# A helical minibinder against a Myxococcia SCP2 sterol-binding domain-containing protein

The starting design is a 73-residue minibinder with two helices. Helix 1 lays a long hydrophobic face against the target, an SCP2 sterol-binding domain-containing protein from Myxococcia, while helix 2 and the loop before it add flanking contacts.

Target sequence: MTVDTKKLFNEEIPGALSRRGDEARKIGGKYQLNIAGSGNWTIDLVSNPPTAVEGTSTDAQVTIDVADADFQTMVADPSAGMKLFFAGKLKVKGNQMLAMNLTKLFNLLK

Starting binder: NNNESSLSRRQKVIHALIYIALIAAVGPIIYKKIMKKRKEKGGKEDGKLSEKEKEEYQREMDKSKEEFMKELQ

Modelled complex:
Amino acid sequence: MTVDTKKLFNEEIPGALSRRGDEARKIGGKYQLNIAGSGNWTIDLVSNPPTAVEGTSTDAQVTIDVADADFQTMVADPSAGMKLFFAGKLKVKGNQMLAMNLTKLFNLLK
Amino acid sequence: NNNESSLSRRQKVIHALIYIALIAAVGPIIYKKIMKKRKEKGGKEDGKLSEKEKEEYQREMDKSKEEFMKELQ
Repeated sequence: MTVDTKKLFNEEIPGALSRRGDEARKIGGKYQLNIAGSGNWTIDLVSNPPTAVEGTSTDAQVTIDVADADFQTMVADPSAGMKLFFAGKLKVKGNQMLAMNLTKLFNLLK
Repeated sequence: NNNESSLSRRQKVIHALIYIALIAAVGPIIYKKIMKKRKEKGGKEDGKLSEKEKEEYQREMDKSKEEFMKELQ
């Protein structure tokens, strides 16, 4: 499970950004995804070329924090996410409109 | 035999991330809407949701998820 997440963020997302950079920049936004126990990734859809790299950024417009164990619970049952958010285990900061745009990025990977 | 398990896991990871993004976008909005209703009725604004309010939150989130999932089809 953790290996699949790292592969997605370290290989698949960067590859998609390289192949479909114009589409990614139309989505826009700078996002920080922190999955404690798996990794931390900065996804920059503002720059040209857009990038997704492991690391931590202080200027991300949207930041999402979740423990890997809780993330894996959501992988098994996505409806658990709302309970996690309500319990404070899924933490979200930043621009909600840009957060909706993040769904477009993940949809490109389908 | 389920020889599609690795592909299914990838799709499940992607769906979980899409749902996290939906929660990030819509969850705080629904929460603020519930708190606004509580404030308009002169109630306390202590940030802790009642069981009835948690159920309302879940219903609104389920509507948003359903609408979004229809667009993905």

All structures and binding outcomes here are computational estimates, and none has been measured. Mutations are always in the binder, and target residues are identified as such.

## Helix 1 and its flanks

What is the predicted net effect of Y19F with A24E? A loss in binding. Originally Y19 lies against target M74, P78 and S79, and A24 against target V92. The mutant has no reliable pose. A charge beside valine is a plausible cause, but the two mutations are not separated.

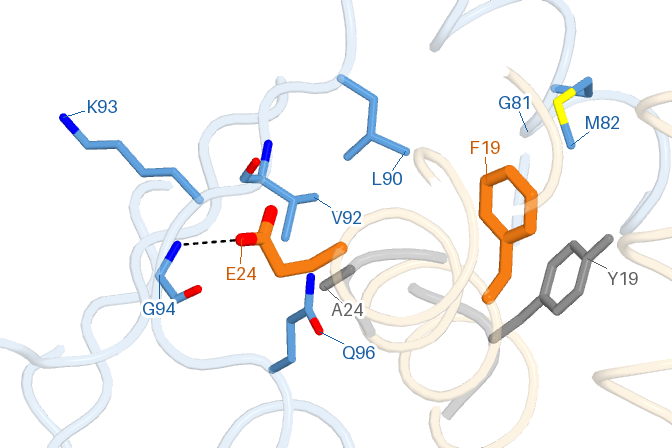
A24E and Y19F near target M82, L90 and V92, with old side chains gray, new ones orange and target residues blue. Each close-up shows one of several predicted models, with close polar atoms joined by dashes; the description keeps to bonds found in a majority of the models.

Do I14L and K65S increase or decrease predicted binding, or leave it unchanged? It is essentially unchanged. Leucine keeps isoleucine's contacts with target L8 and L109 and adds F106 and K110, so either hydrophobic shape seems to fit. Position 65 makes no lasting contact before or after.

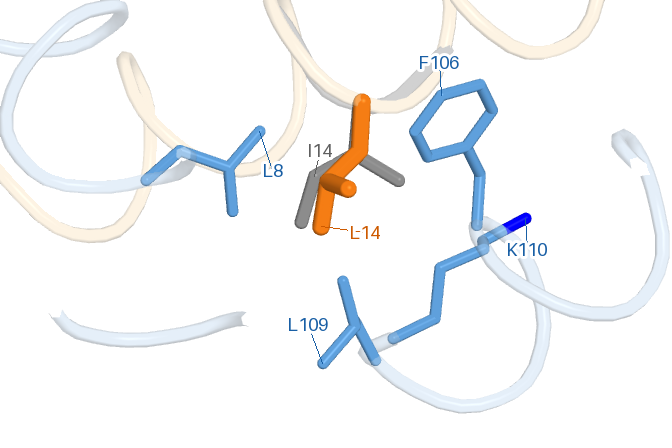
I14L with target L8, F106, L109 and K110.

Is modelled binding enhanced by R10T with F68S? No, it is about the same. Threonine gives up the salt bridge to target E12 and the hydrogen bond to the target's L109 backbone. Serine loses the contact with target T103 and only grazes M100. New contacts with target M1 and T2 may compensate.

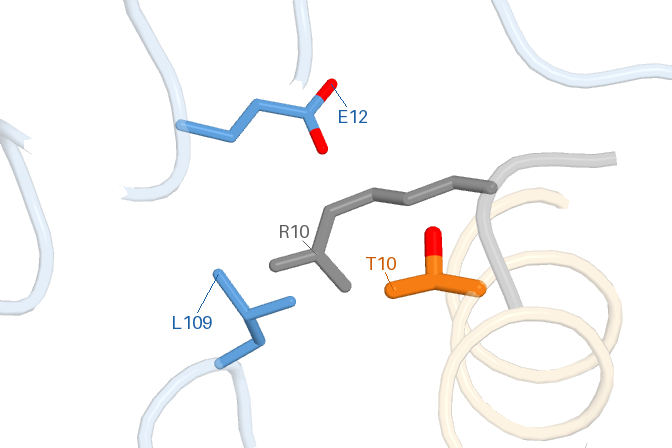
R10T with target E12 and L109.

Is the K54R and Q58K mutant predicted to be the better binder? No, it is comparable. Neither residue at 54 holds a steady contact, and lysine at 58 rests on target M82 as glutamine does. The starting design remains the running best.

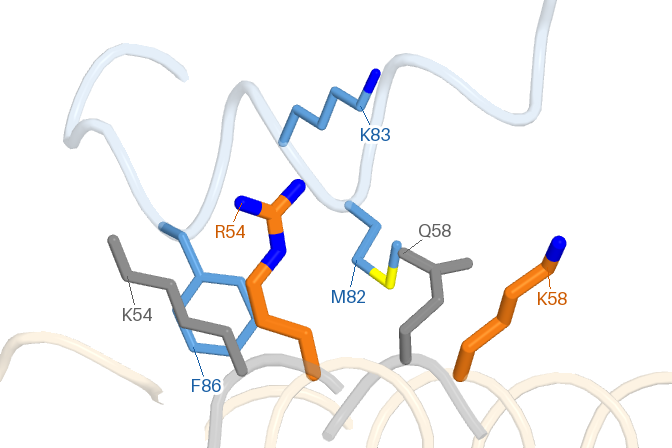
Q58K and K54R near target M82, K83 and F86.

## The N-terminal loop and the body of helix 1

Where does E4Y with I23L land relative to the running best? Far above it in the prediction, and both mutations carry forward. E4 has no steady partner, whereas tyrosine rests on target P78 and hydrogen-bonds to the target's V75 backbone. Position 23 keeps target F85 and trades G81 and L90 for M82. Binder R9 also gains a hydrogen bond to target Q72. The anchored loop and the repacked helix could both contribute.

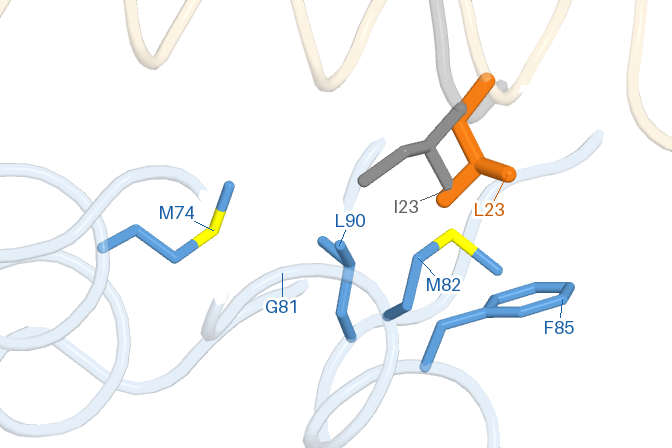
I23L among target G81, M82, F85 and L90.

What net effect are L17K and K54I expected to have? A large loss in binding, with no dependable pose. L17 sits among target F9, F71 and F106, an aromatic pocket where burying a charge is probably costly. K54, which touches target F86 in the running best, may also play a part.

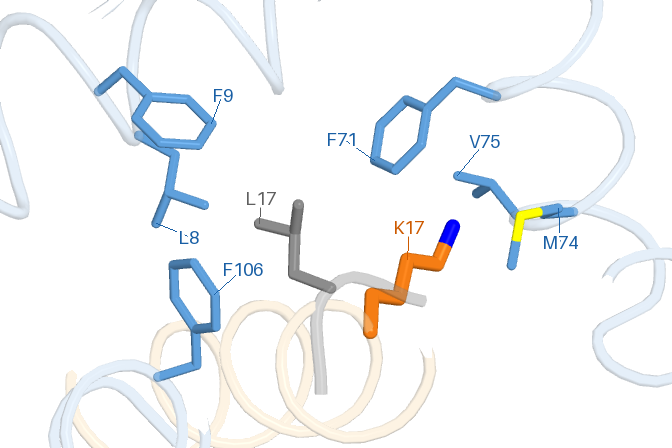
L17K laid onto the earlier design's pose, with target F9, F71 and F106.

Does computed binding rise, fall or hold with Y4F and L22F? It falls. F4 still meets target P78 but lacks the hydroxyl that bonds to the target's V75 backbone. L22 sits against target M100, while the larger F22 only brushes M100 and T103. Either change could be responsible.

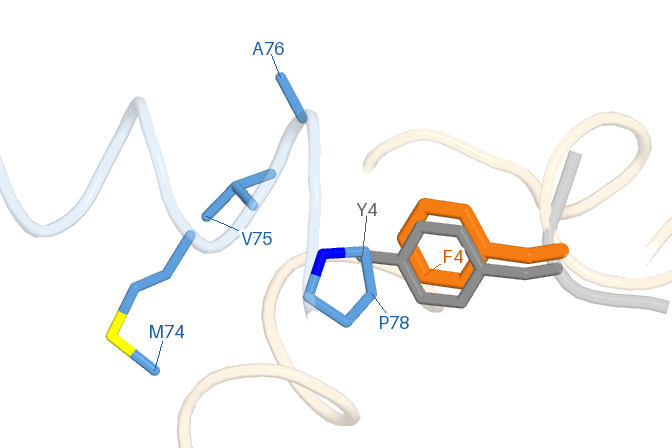
Y4F with target V75 and P78.

Do P28H and I29Y enhance predicted binding? No, they greatly diminish it. Position 28 still contacts target Q96 and position 29 still skims it, but the hydrogen bonds from binder A25 to target Q96 and binder R9 to target Q72 disappear. Replacing proline may alter the helix's shape, though the local contacts explain little.

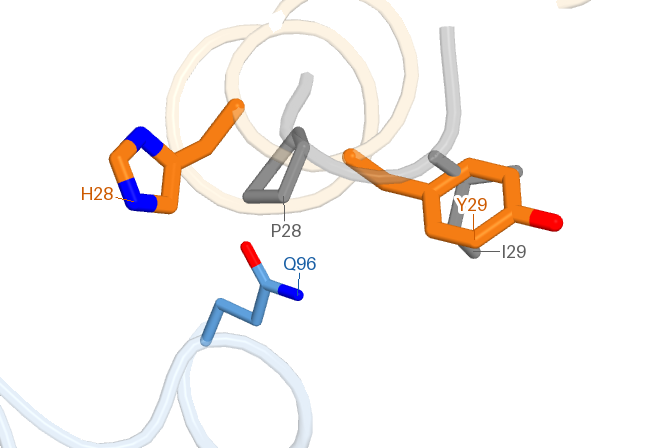
P28H and I29Y beside target Q96.

## The edges of the interface and position 24

Is R9L with R10Y predicted to bind better? No, about equally. L9 trades contacts with target D4, Q72 and V75 for M1 and V3. Y10 cannot form the salt bridge, but lies against target L8, E12 and K110 and keeps a hydrogen bond to the target's L109 backbone. New packing may offset the lost polar contacts.

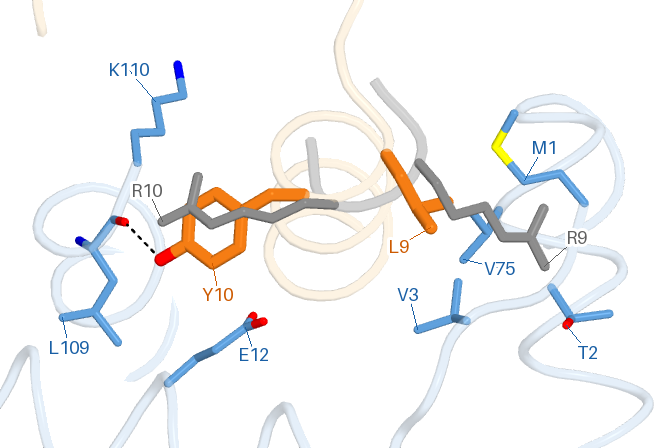
R10Y and R9L near target M1, V3, E12 and L109.

Where does the model place R10A with A24K relative to the running best? Below it, in a shifted pose. A10 loses arginine's polar bonds and simply touches target L109. K24 reaches beyond target V92 to F85 and Q96. Since other replacements at 10 are tolerated, a charge at 24 again looks suspect.

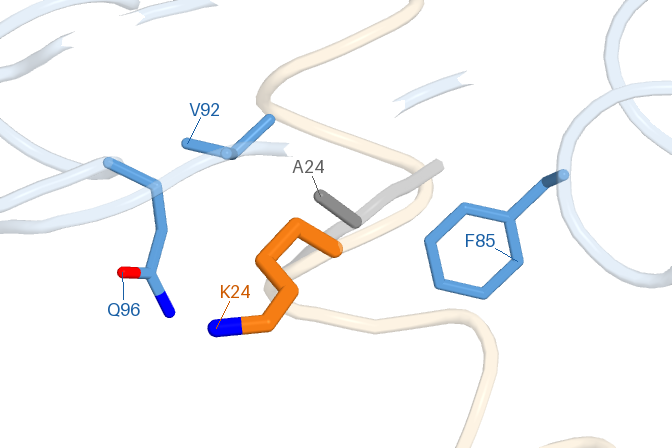
A24K with target F85, V92 and Q96, the old binder laid onto the new pose.

What is the computed net effect of L49E with F68I? A large loss in binding. L49 leans on target F86 and F68 on target T103, and neither replacement keeps a steady contact. Glutamate is a poor partner for an aromatic face, which may matter, given that the earlier F68S mutant also loses its T103 contact yet holds level.

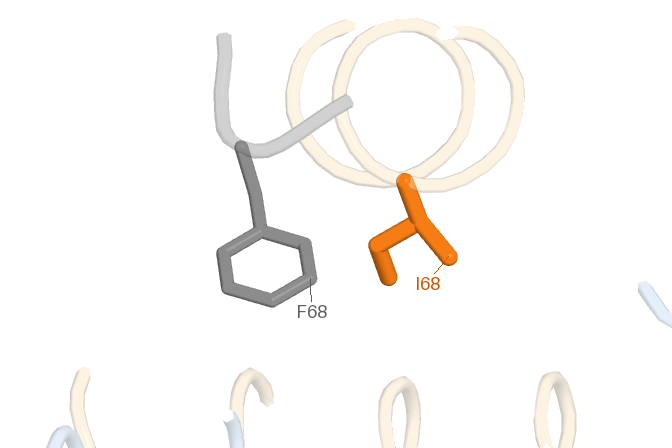
F68I, the old binder laid onto the new pose, with no target residue close enough to draw.

Do K54R and F68N raise, lower or preserve predicted binding? They lower it sharply. Position 54 moves from target F86 to M82. N68 keeps target T103, hydrogen-bonds to it and adds M100, while binder Y57 loses target F85. Earlier mutants of the starting design tolerate both K54R and a polar residue at 68, and the contacts offer no clear explanation.

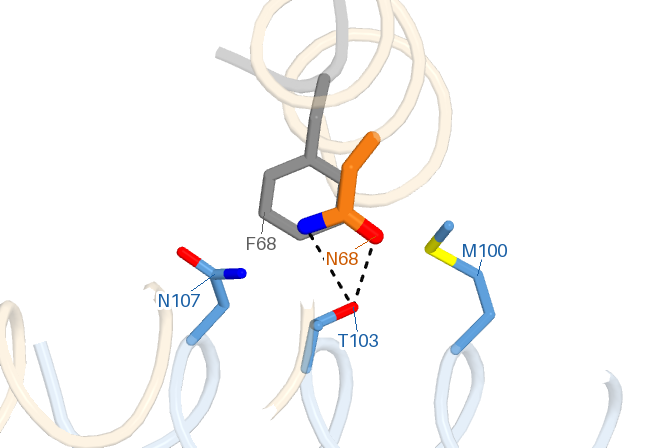
F68N with target M100, T103 and N107.

Is binding expected to be enhanced by A24I with Q58S? Yes, and this mutant becomes the running best. Alanine touches only target V92, while isoleucine also reaches I64, G94 and A99. S58 keeps glutamine's contact with target M82. Filling a hydrophobic hollow is the likelier explanation, consistent with the losses seen with charges at 24, although neither mutation is tested alone.

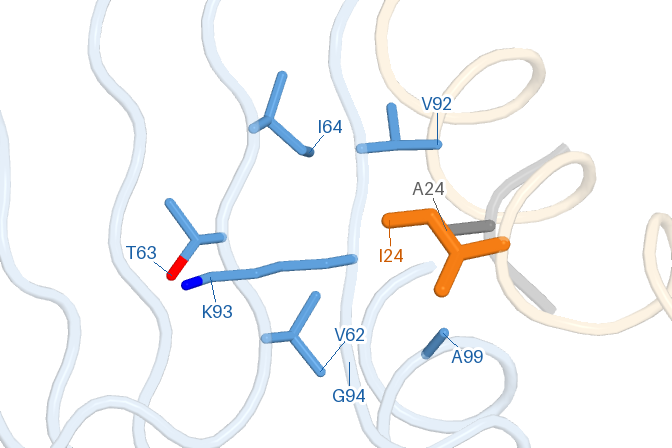
A24I among target I64, V92, G94 and A99.

## Contacts around target F71, M74 and M82

Is the R9L and I20M mutant predicted to be the better binder? No, it is far worse. L9 keeps only target M1, losing D4, V75 and the Q72 hydrogen bond. M20 retains target M74 and L90 but exchanges I64 and F71 for V66. R9L is tolerated earlier alongside R10Y, so a poorer fit at 20 is plausible.

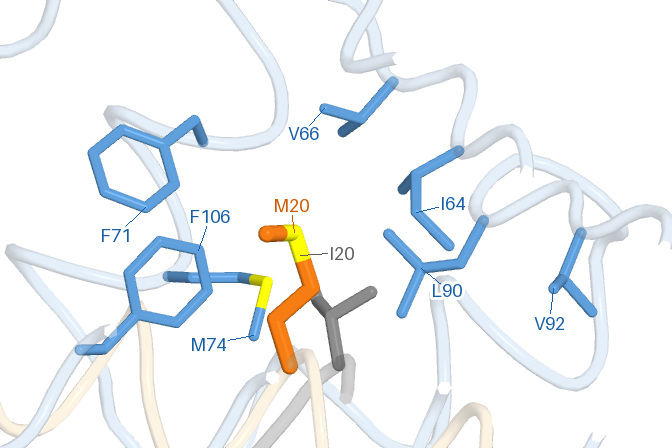
I20M among target I64, V66, F71, M74 and L90.

Where does K12Q with S58T land against the running best? Below it, by prediction. Position 12 goes from grazing target V75 to grazing V75 and M1, and position 58 stays on target M82. These small changes hardly explain the drop, though binder V13 also loses target F71.

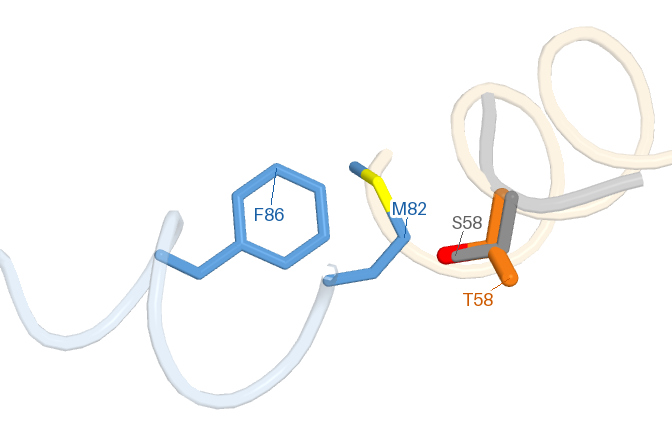
S58T with target M82 and F86.

What net effect do V13A and Y19F have in the model? A loss in binding. A13 keeps target F71 but exchanges V75 for V3. F19 retains tyrosine's contacts with target M74 and M82 and adds G81. The smaller side chain at 13 may leave its site underfilled.

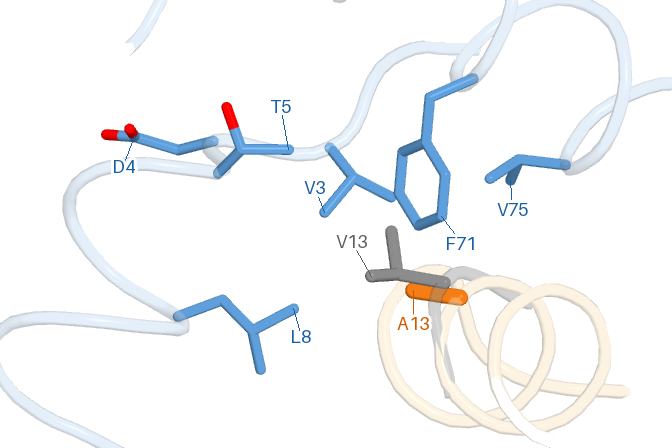
V13A near target V3, F71 and V75.

Is predicted binding increased, decreased or unchanged by Y19F with S58T? About unchanged. F19 again adds target G81 to M74 and M82, and T58 stays on target M82. The hydroxyl at 19 appears dispensable, which points toward K12Q and V13A as the causes of the two preceding losses.

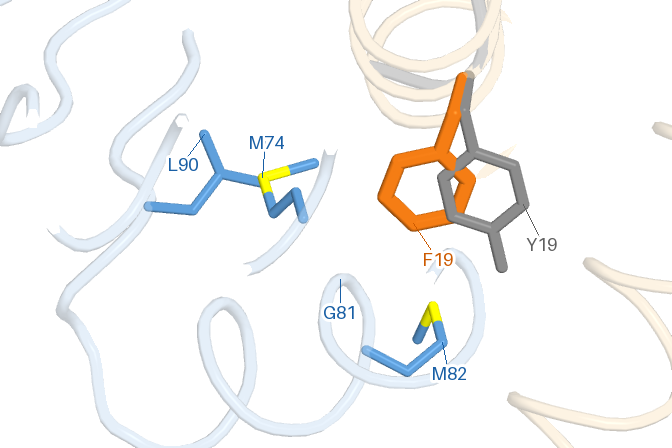
Y19F with target M74, G81 and M82.

Do L49M and M61K enhance modelled binding? No, it is much diminished, and no trustworthy pose emerges. In the running best, L49 meets target F86 and M61 meets target M82. Methionine keeps 49 hydrophobic, so a charge against the target's methionine is the more obvious suspect, though unproven.

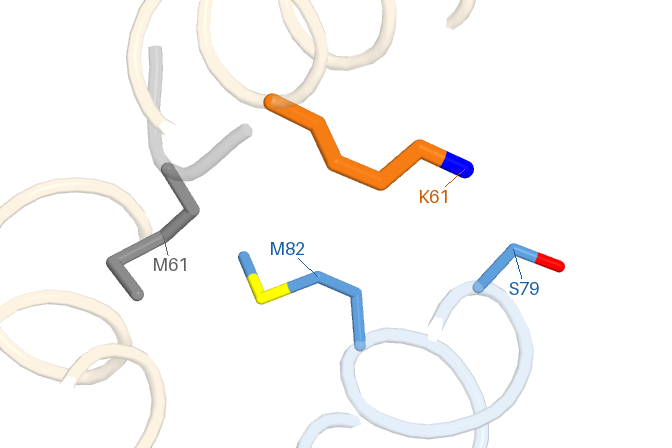
M61K with target S79 and M82.

Is Y4D with V13E predicted to bind better? No, far worse, and the pose shifts. Aspartate at 4 loses tyrosine's hold on target V75 and P78. E13 leaves target F71 and V75 for M1 and V3, and comes near the like charge of target E12. Lost packing and repulsion probably both count.

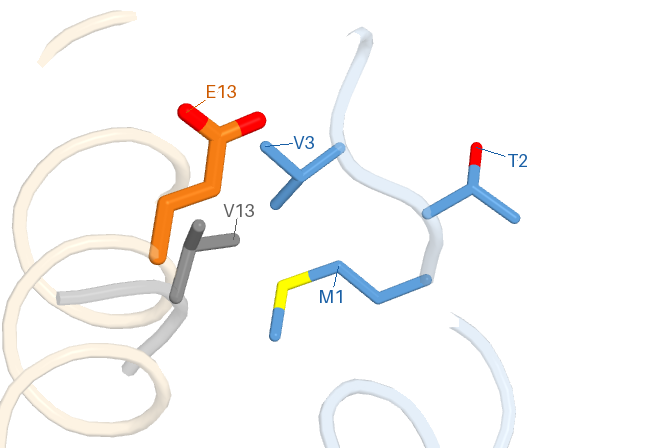
V13E with target M1, T2 and V3, the old binder laid onto the new pose.

## What this target wants

The best design overall carries E4Y, I23L, A24I and Q58S. It is predicted to bind far better than the start, with a confidently modelled interface.

Final binder: NNNYSSLSRRQKVIHALIYIALLIAVGPIIYKKIMKKRKEKGGKEDGKLSEKEKEEYSREMDKSKEEFMKELQ

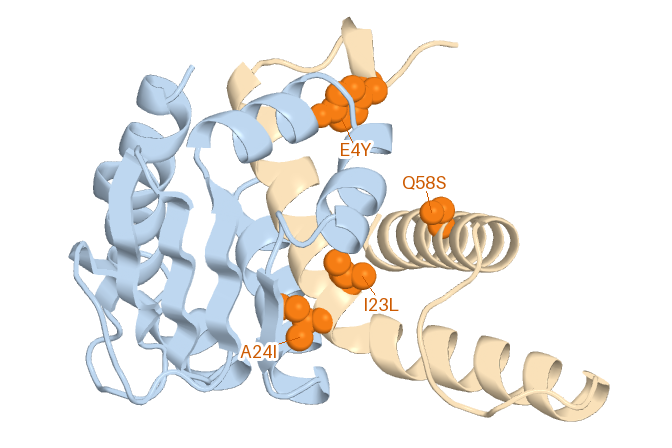
The final complex, with the target pale blue, the binder pale orange and side chains that differ from the start as orange spheres.

The predictions favor a continuous hydrophobic face on helix 1. Binder V13, L17 and I20 gather around target F71, L23 covers target M82 and F85, and I24 fills the space by target I64, V92 and A99. Position 14 accepts isoleucine or leucine, and 19 accepts tyrosine or phenylalanine.

Around that core, they favor tyrosine at 4, for both its ring and its hydroxyl, and hydrophobic residues at 49 and 61, against target F86 and M82. Positions 10 and 58 are more permissive. Binder K12, L22, P28, I29, K54 and F68 are safest retained, although their individual roles are unresolved.

Since mutations come in pairs, these preferences are inferences. The main things to avoid appear to be charges at 13, 17, 24, 49 or 61, a smaller side chain at 13, and methionine at 20.